# A helical minibinder against a Trueperaceae NUDIX hydrolase

A phenylalanine on a β-strand, with glutamates and arginines nearby, marked this site on a NUDIX hydrolase from Trueperaceae. The binder had 65 residues and faced the site with two helices joined by a loop. Every structure and outcome below reflects a prediction of the interface, not a laboratory measurement.

Target sequence: MSDEILFEGRVIRVAKRSGRWEVVFHAPAVCVLALRGERGREEVLLVEQLRPAVGQVTWELPAGLVDPGETPAAAARRELAEEVGLAGTLTQLAEVYSSPGFTDEKVTLFMATDLHTVARAGGDEGEEVAFAWRPLRETWARVAAGEVASSAPTLLGLTYALGRAGALAEPS

Starting binder: SKNEEKELKARLAIVENALEANKADLAKDDPSVSDDDKAELQQFIDKLEKKIEALYAKIRELRAQ

Predicted starting complex, target first:
């Protein structure tokens, strides 16, 4: 593997790999599936934000980058507290590449349970943090139908939540 | 510019949508939600309202140029 660096920015680096592929290097990220409510009436916490890369407003799970020297679990805990003011028990659900056709960005998806409110330490004036609890099933349907722009990790998390709700609806 | 105003309007719509959802949540008056959590939700609603006012002010200022 040989990489010719074409661009080196604050957030990404772009290379031509082996004289052929355009590759984007990106820090690893986390996102958090926070659920509340009773079975059949679950709600999921979503952040609404303008994404310059796609020129659209999206609904996404709370997410952020893993800082140097930080574990994905520590990053998830930090982002949940900073963006939405919550803490809870974190369980890793998945680790996936967001778009391996051109980037090495890896996203670790966590589920947060046993939620409680904490002081929001990092959601400062420079960041537009607009979050709300939204009905899980309706939100999944809207995202899946393309009615609300979103991300692959968000749809993965919503789909996981629906599967878990269905499994919890069975025997007991 | 027109692009700057378009961005401000998009940001405004985002915050207004969040405000509507959070006000509806608070209006449920869910007995399983603690008084402290309801107060925190009210404080978040207040922050969203202040942000909306600031965005409107920026739009008015931009249009006056």
């Amino acid at each position: 593997m040989s990489d010719e660096i074409l661009f080196e920015g604050r957030v990404i680096r772009v290379a031509k790999r082996s004289g052929r592929w355009e590759v984007v290097f990106h820090a690893p990220a986390v996102c958090v599936l926070a659920l509340r409510g009773e079975r059949g009436r679950e709600e999921v916490l979503l952040v609404e934000q303008l994404r310059p890369a796609v020129g659209q407003v999206t609904w996404e799970l709370p997410a952020g980058l893993v800082d140097p020297g930080e574990t994905p679990a520590a990053a998830a805990r930090r982002e949940l507290a900073e963006e939405v003011g919550l803490a809870g028990t974190l369980t890793q659900l998945a680790e996936v590449y967001s778009s391996p056709g051109f980037t090495d960005e890896k996203v670790t998806l966590f589920m947060a349970t046993d939620l409680h409110t904490v002081a929001r330490a990092g959601g400062d004036e420079g960041e537009e943090v607009a979050f709300a609890w939204r009905p899980l099933r309706e939100t999944w349907a809207r995202v899946a139908a393309g009615e609300v722009a979103s991300s692959a990790p968000t749809l993965l998390g919503l789909t996981y939540a629906l599967g878990r709700a269905g499994a919890l609806a069975e025997p007991s | 510019s027109k692009n700057e105003e378009k961005e401000l309007k998009a940001r405004l719509a985002i915050v207004e949508n969040a405000l509507e959802a959070n006000k509806a949540d608070l209006a449920k008056d869910d007995p399983s939600v603690s008084d402290d959590d309801k107060a925190e939700l009210q404080q978040f609603i207040d922050k969203l309202e202040k942000k909306i006012e600031a965005l409107y002010a920026k739009i008015r200022e931009l249009r006056a140029q």

Each variant was made from the best binder so far, called the template, and compared with it.

## Both helices and the strand around target F131

R to Y at position 11, in helix 1, came out behind in the prediction. The arginine had no steady target partner, and the tyrosine variant could not be placed with confidence, so the contacts did not explain the loss.

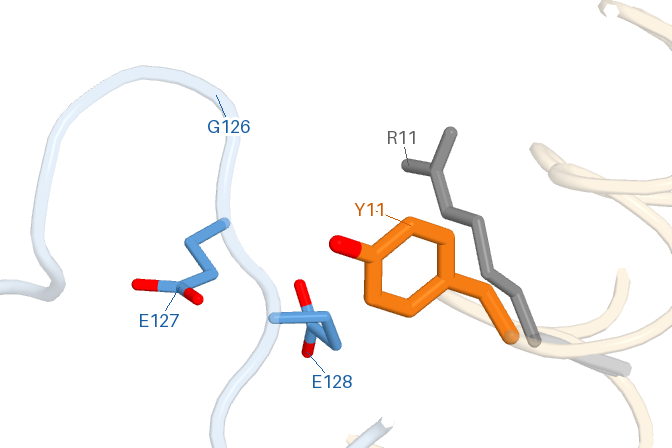
R to Y at position 11, with the old side chain in gray, the new one in orange, and target G126, E127 and E128 in blue. Here and below, any dashes link polar atoms that lie close in one sampled model; the text goes by what most predictions agree on, which may be fewer bonds.

F to Y at position 44, in helix 2, was predicted to stabilize the complex greatly and entered the template. Both rings lay against target R120 and F131, but tyrosine also hydrogen bonded to the F131 backbone. Its hydroxyl probably anchored the helix to the strand without sacrificing packing. Binder E7 also gained contact with target L50.

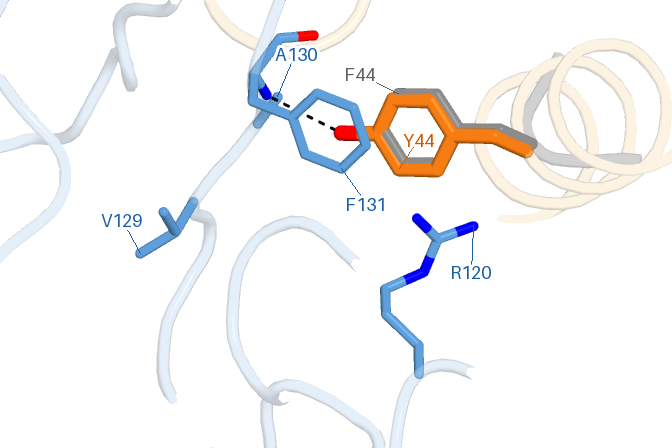
F to Y at position 44, beside target R120 and F131.

A variant combining V to I at position 15, K to Q at position 28 and K to E at position 51 was predicted to bind far more weakly. Binder K28's salt bridge to target E43 disappeared, while residue 15 still only grazed the surface. Binder K51 had been near target D124 and E128, which may have repelled a glutamate, though no change was isolated.

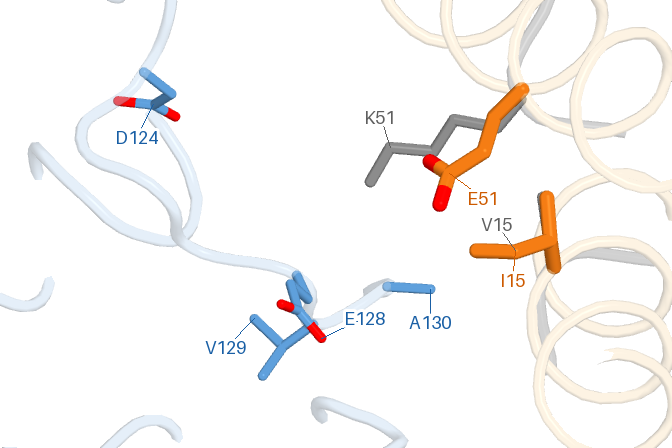
K to E at position 51 and V to I at position 15, with target D124, E128, V129 and A130.

D to E at position 36 with Y to F at position 44 was computed to be strongly unfavorable. Neither acid at 36 engaged the target, whereas removing the hydroxyl erased the bond to the target F131 backbone. This mirrored the earlier gain and pointed to position 44 as the likely cause.

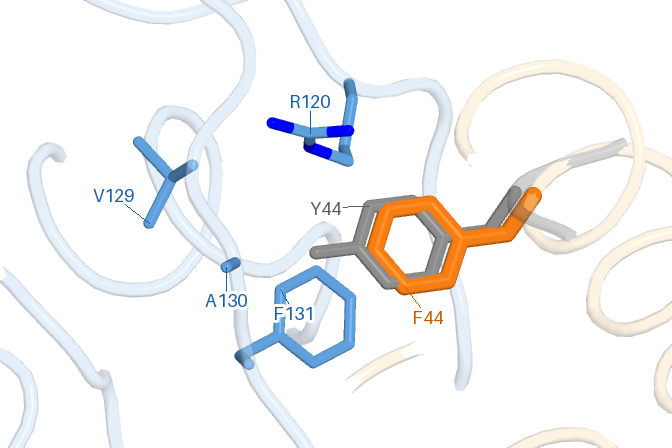
Y to F at position 44, beside target R120 and F131.

## The surface around target E48 and E128

N to S at position 17 with K to R at position 51 came out ahead in the prediction, and both were kept. The serine preserved asparagine's hydrogen bond to target E48 and added another to R134. Where lysine had only brushed the acidic loop, arginine bonded to the backbone of target E127 and V129, a task suited to its broad guanidinium group. Either change could have supplied the gain.

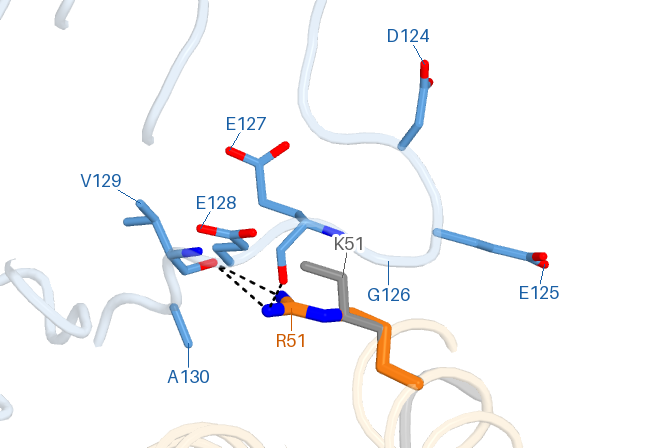
K to R at position 51, with target residues D124 through A130.

Together, A to L at position 18, E to S at position 40 and R to W at position 51 were expected to hurt badly. The old residues had touched target A130, T117 and the acidic loop, respectively, and no reliable arrangement emerged for their replacements. Crowding at 18 and the loss of arginine's hydrogen bonds were plausible causes.

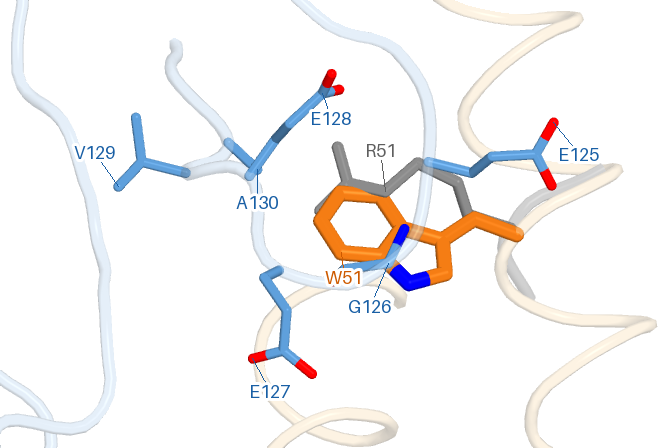
R to W at position 51, with target residues E125 through A130.

I to V at position 14 left predicted binding about the same and was not adopted. The shorter side chain still rested on target E48, Q49 and V57. It gave up target L50, but binder A10 picked up that contact, perhaps compensating.

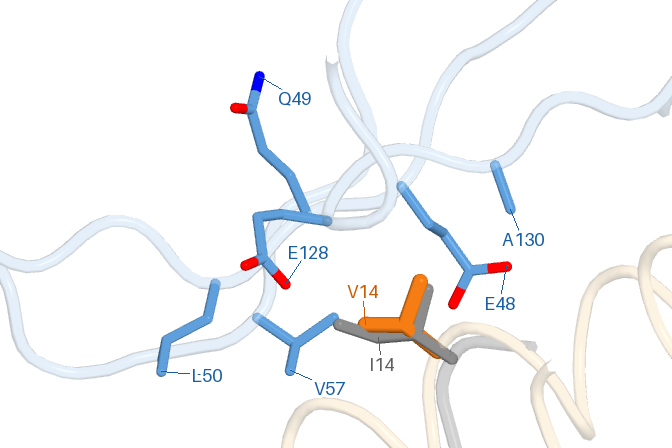
I to V at position 14, among target E48, Q49, L50 and V57.

## Along helix 1

A to R at position 18, D to A at position 25 and K to S at position 28 were jointly predicted to destabilize the complex severely. The template had binder A18 against target A130, with salt bridges from binder D25 to target R36 and from binder K28 to target E43. The variant's placement was uncertain, possibly because it removed those charges while adding bulk near the strand.

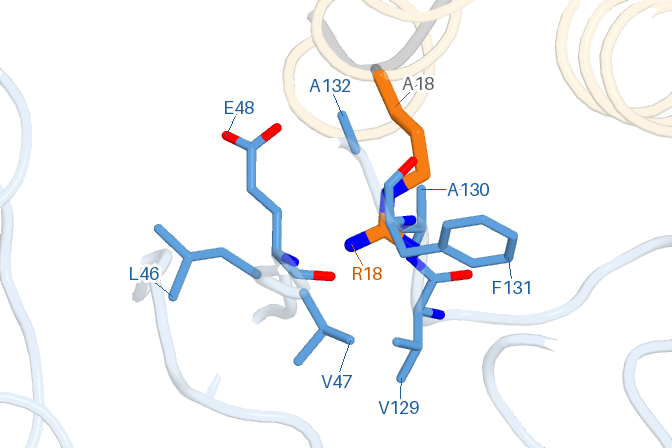
A to R at position 18, laid onto the earlier template's pose, near target E48, A130 and F131.

The variant with R to W at position 11 and D to S at position 25 was predicted to bind more tightly and became the template. Tryptophan exchanged a salt bridge to target E128 for broad packing across Q49 and E127 through V129. Serine replaced the salt bridge to target R36 with hydrogen bonds to both R36 and E43, as a neutral hydroxyl can partner either charge. Binder A21 and N22 also gained strand contacts, so the credit could not be assigned.

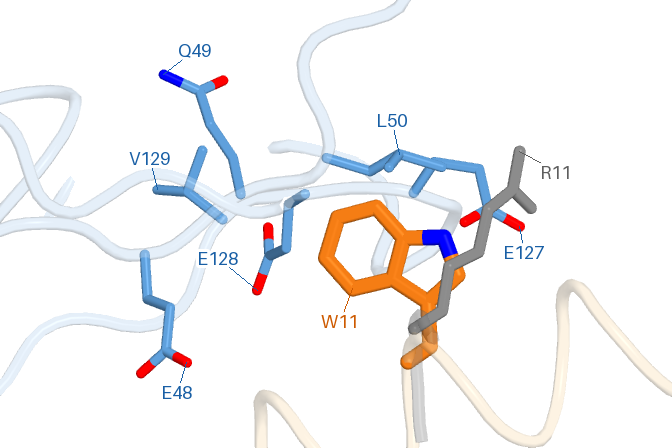
R to W at position 11, with target Q49, E127, E128 and V129.

N to F at position 22 with Y to L at position 44 came out far behind in the prediction. Binder N22 had bonded to the backbone of target F131 and W133, and binder Y44 to that of F131. Neither new side chain could form such bonds, which may explain why no dependable binding mode appeared.

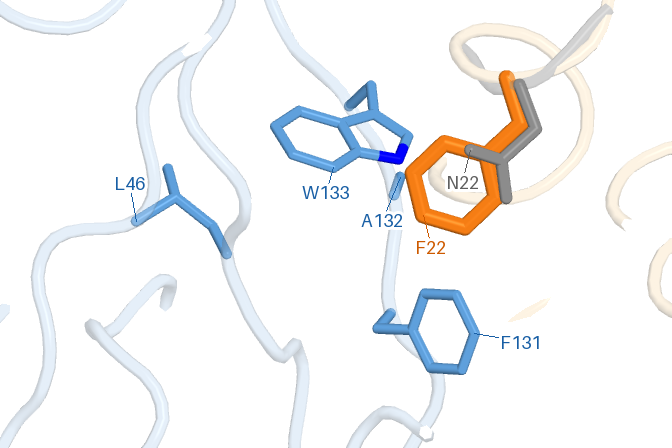
N to F at position 22, laid onto the earlier template's pose, near target F131, A132 and W133.

## The binder's connecting loop

S to R at position 32 with V to D at position 33 was computed to be highly unfavorable. Arginine reached further than serine, bonding to the target G37 backbone and leaning on E38. However, aspartate hardly met target R36, where valine had packed, and binder L41 lost target W133. The lost packing may have outweighed the new bond.

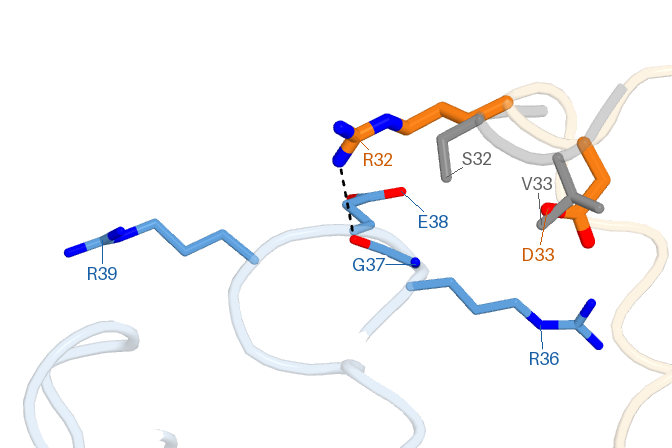
S to R at position 32 and V to D at position 33, with target R36 through R39.

V to I at position 33 was computed to be roughly neutral, and valine stayed. Both branched side chains rested against target R36, so the extra carbon apparently added little.

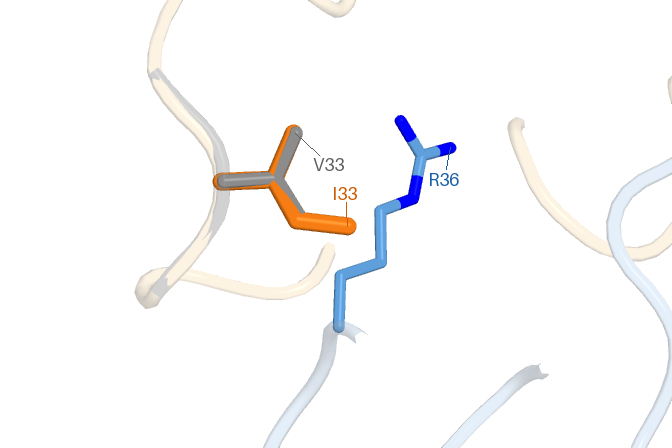
V to I at position 33, next to target R36.

## The helix faces and their edges

A to Q at position 18, D to N at position 37 and R to Y at position 51 were together expected to hurt greatly. Glutamine turned alanine's glancing contact into packing along the strand and a bond to the target A130 backbone. Asparagine kept a bond to target T117 and shifted its backbone partner to L115. Tyrosine lost arginine's bond to target V129, and binder S25 let go of target R36. The richer contacts at 18 thus did not rescue the combination.

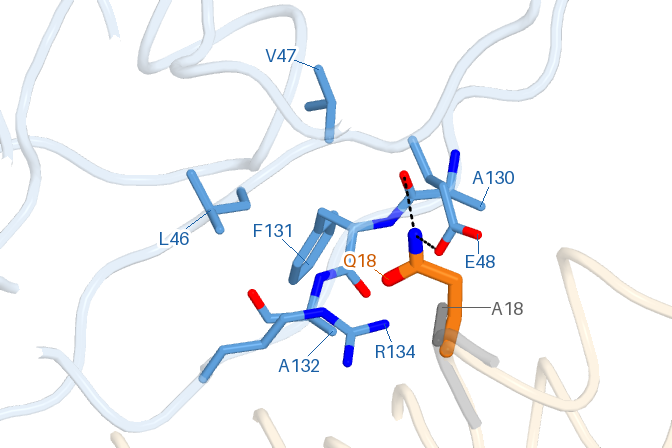
A to Q at position 18, with target A130, F131 and A132.

E to I at position 7 came out about level in the prediction and was not retained. Neither residue held a steady contact, suggesting a peripheral position, although binder I14 regained target L50.

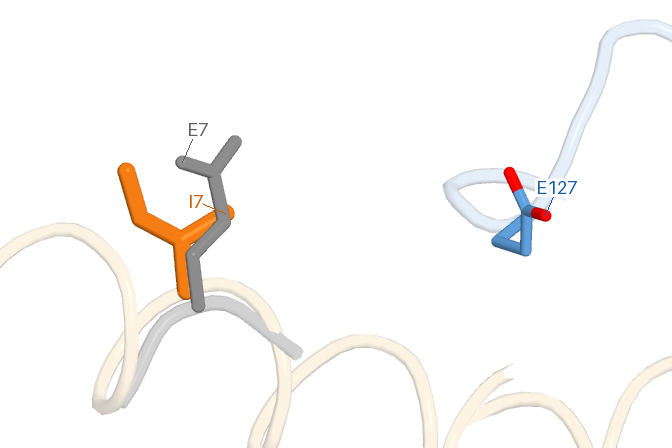
E to I at position 7, with target E127.

W to R at position 11, L to Q at position 41 and A to E at position 54 were expected to help, and all entered the template. Arginine traded tryptophan's broad packing for a salt bridge to target E128 and a bond to the G126 backbone. Glutamine hydrogen bonded to target R36, whereas leucine had lain on W133. Position 54 stayed clear of the target. Binder I14, V15 and R51 also gathered around target E128, with R51 forming a salt bridge in place of its backbone bond. Since the changes came together, this did not establish that arginine alone beat tryptophan.

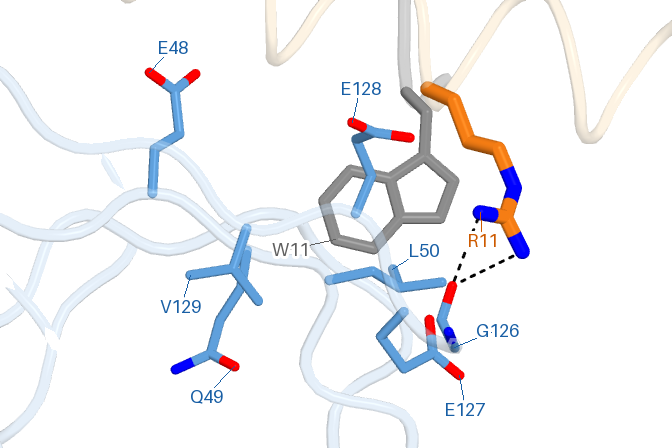
W to R at position 11, with target Q49, G126 and E128.

## The loop and helix 2

With V to E at position 33 and R to Y at position 51, the binder was predicted to bind much more weakly. Valine had packed against target R36 and arginine had paired with target E128. Losing these interactions may have mattered, but the new pose was too uncertain to tell.

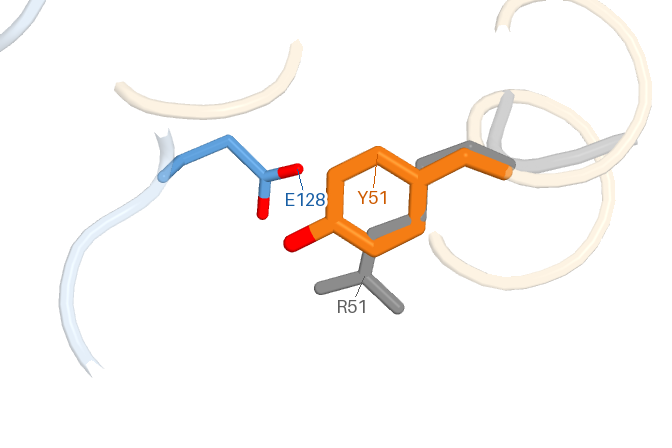
R to Y at position 51, laid onto the earlier template's pose, with target E128.

D to N at position 30 with Y to K at position 44 was predicted to destabilize the complex greatly. Binder D30 had touched target G37 and bonded to the E38 backbone despite the nearby like charge. The variant could not be positioned reliably. Any relief from removing that charge was probably outweighed by losing the ring and hydroxyl that met target F131.

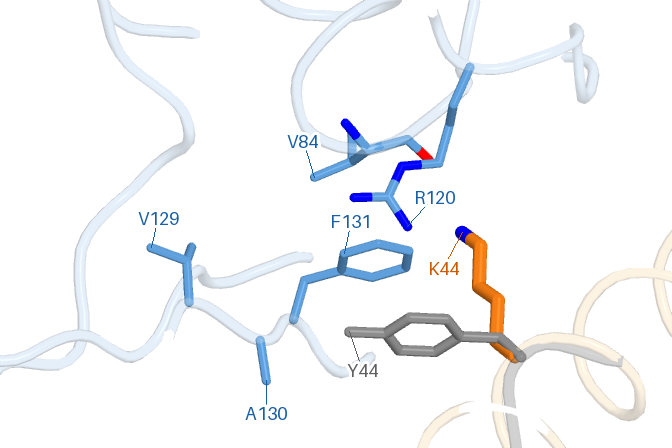
Y to K at position 44, laid onto the earlier template's pose, with target R120 and F131.

## The whole interface

The best design carried S17, S25, Q41, Y44, R51 and E54, with position 11 back at its original arginine. It came out far ahead of the start in the prediction, and its interface was modelled with confidence.

Final binder: SKNEEKELKARLAIVESALEANKASLAKDDPSVSDDDKAEQQQYIDKLEKRIEELYAKIRELRAQ

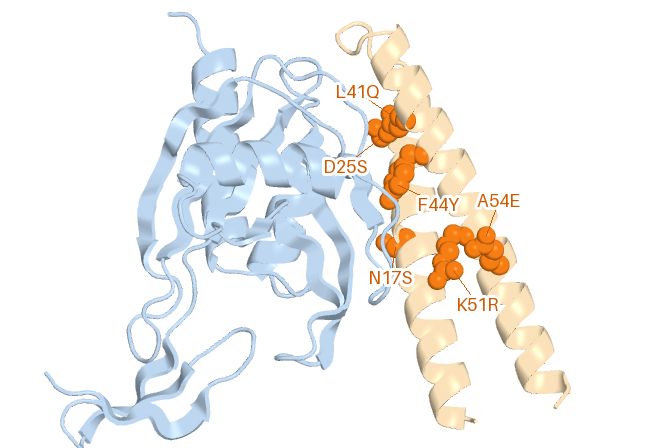
The final complex, with the target in pale blue, the binder in pale orange and side chains that differ from the start as orange spheres.

The predictions most clearly favored tyrosine at binder position 44, with its ring on target F131 and its hydroxyl on that residue's backbone. Evidence from combined changes favored serines at 17 and 25 between oppositely charged target residues, arginine at 51 by the acidic loop, and glutamine at 41 toward target R36. Arginine and tryptophan each appeared in favorable combinations at 11, while either valine or isoleucine served at 14 and 33.

The predictions also favored keeping binder N22 on the strand backbone, K28 opposite target E43, and a small residue at 18, though these were only altered alongside other positions. They argued against tyrosine at 11 and against replacing Y44, and, with the same caution about combined changes, against acids at 33 and acidic or aromatic side chains at 51.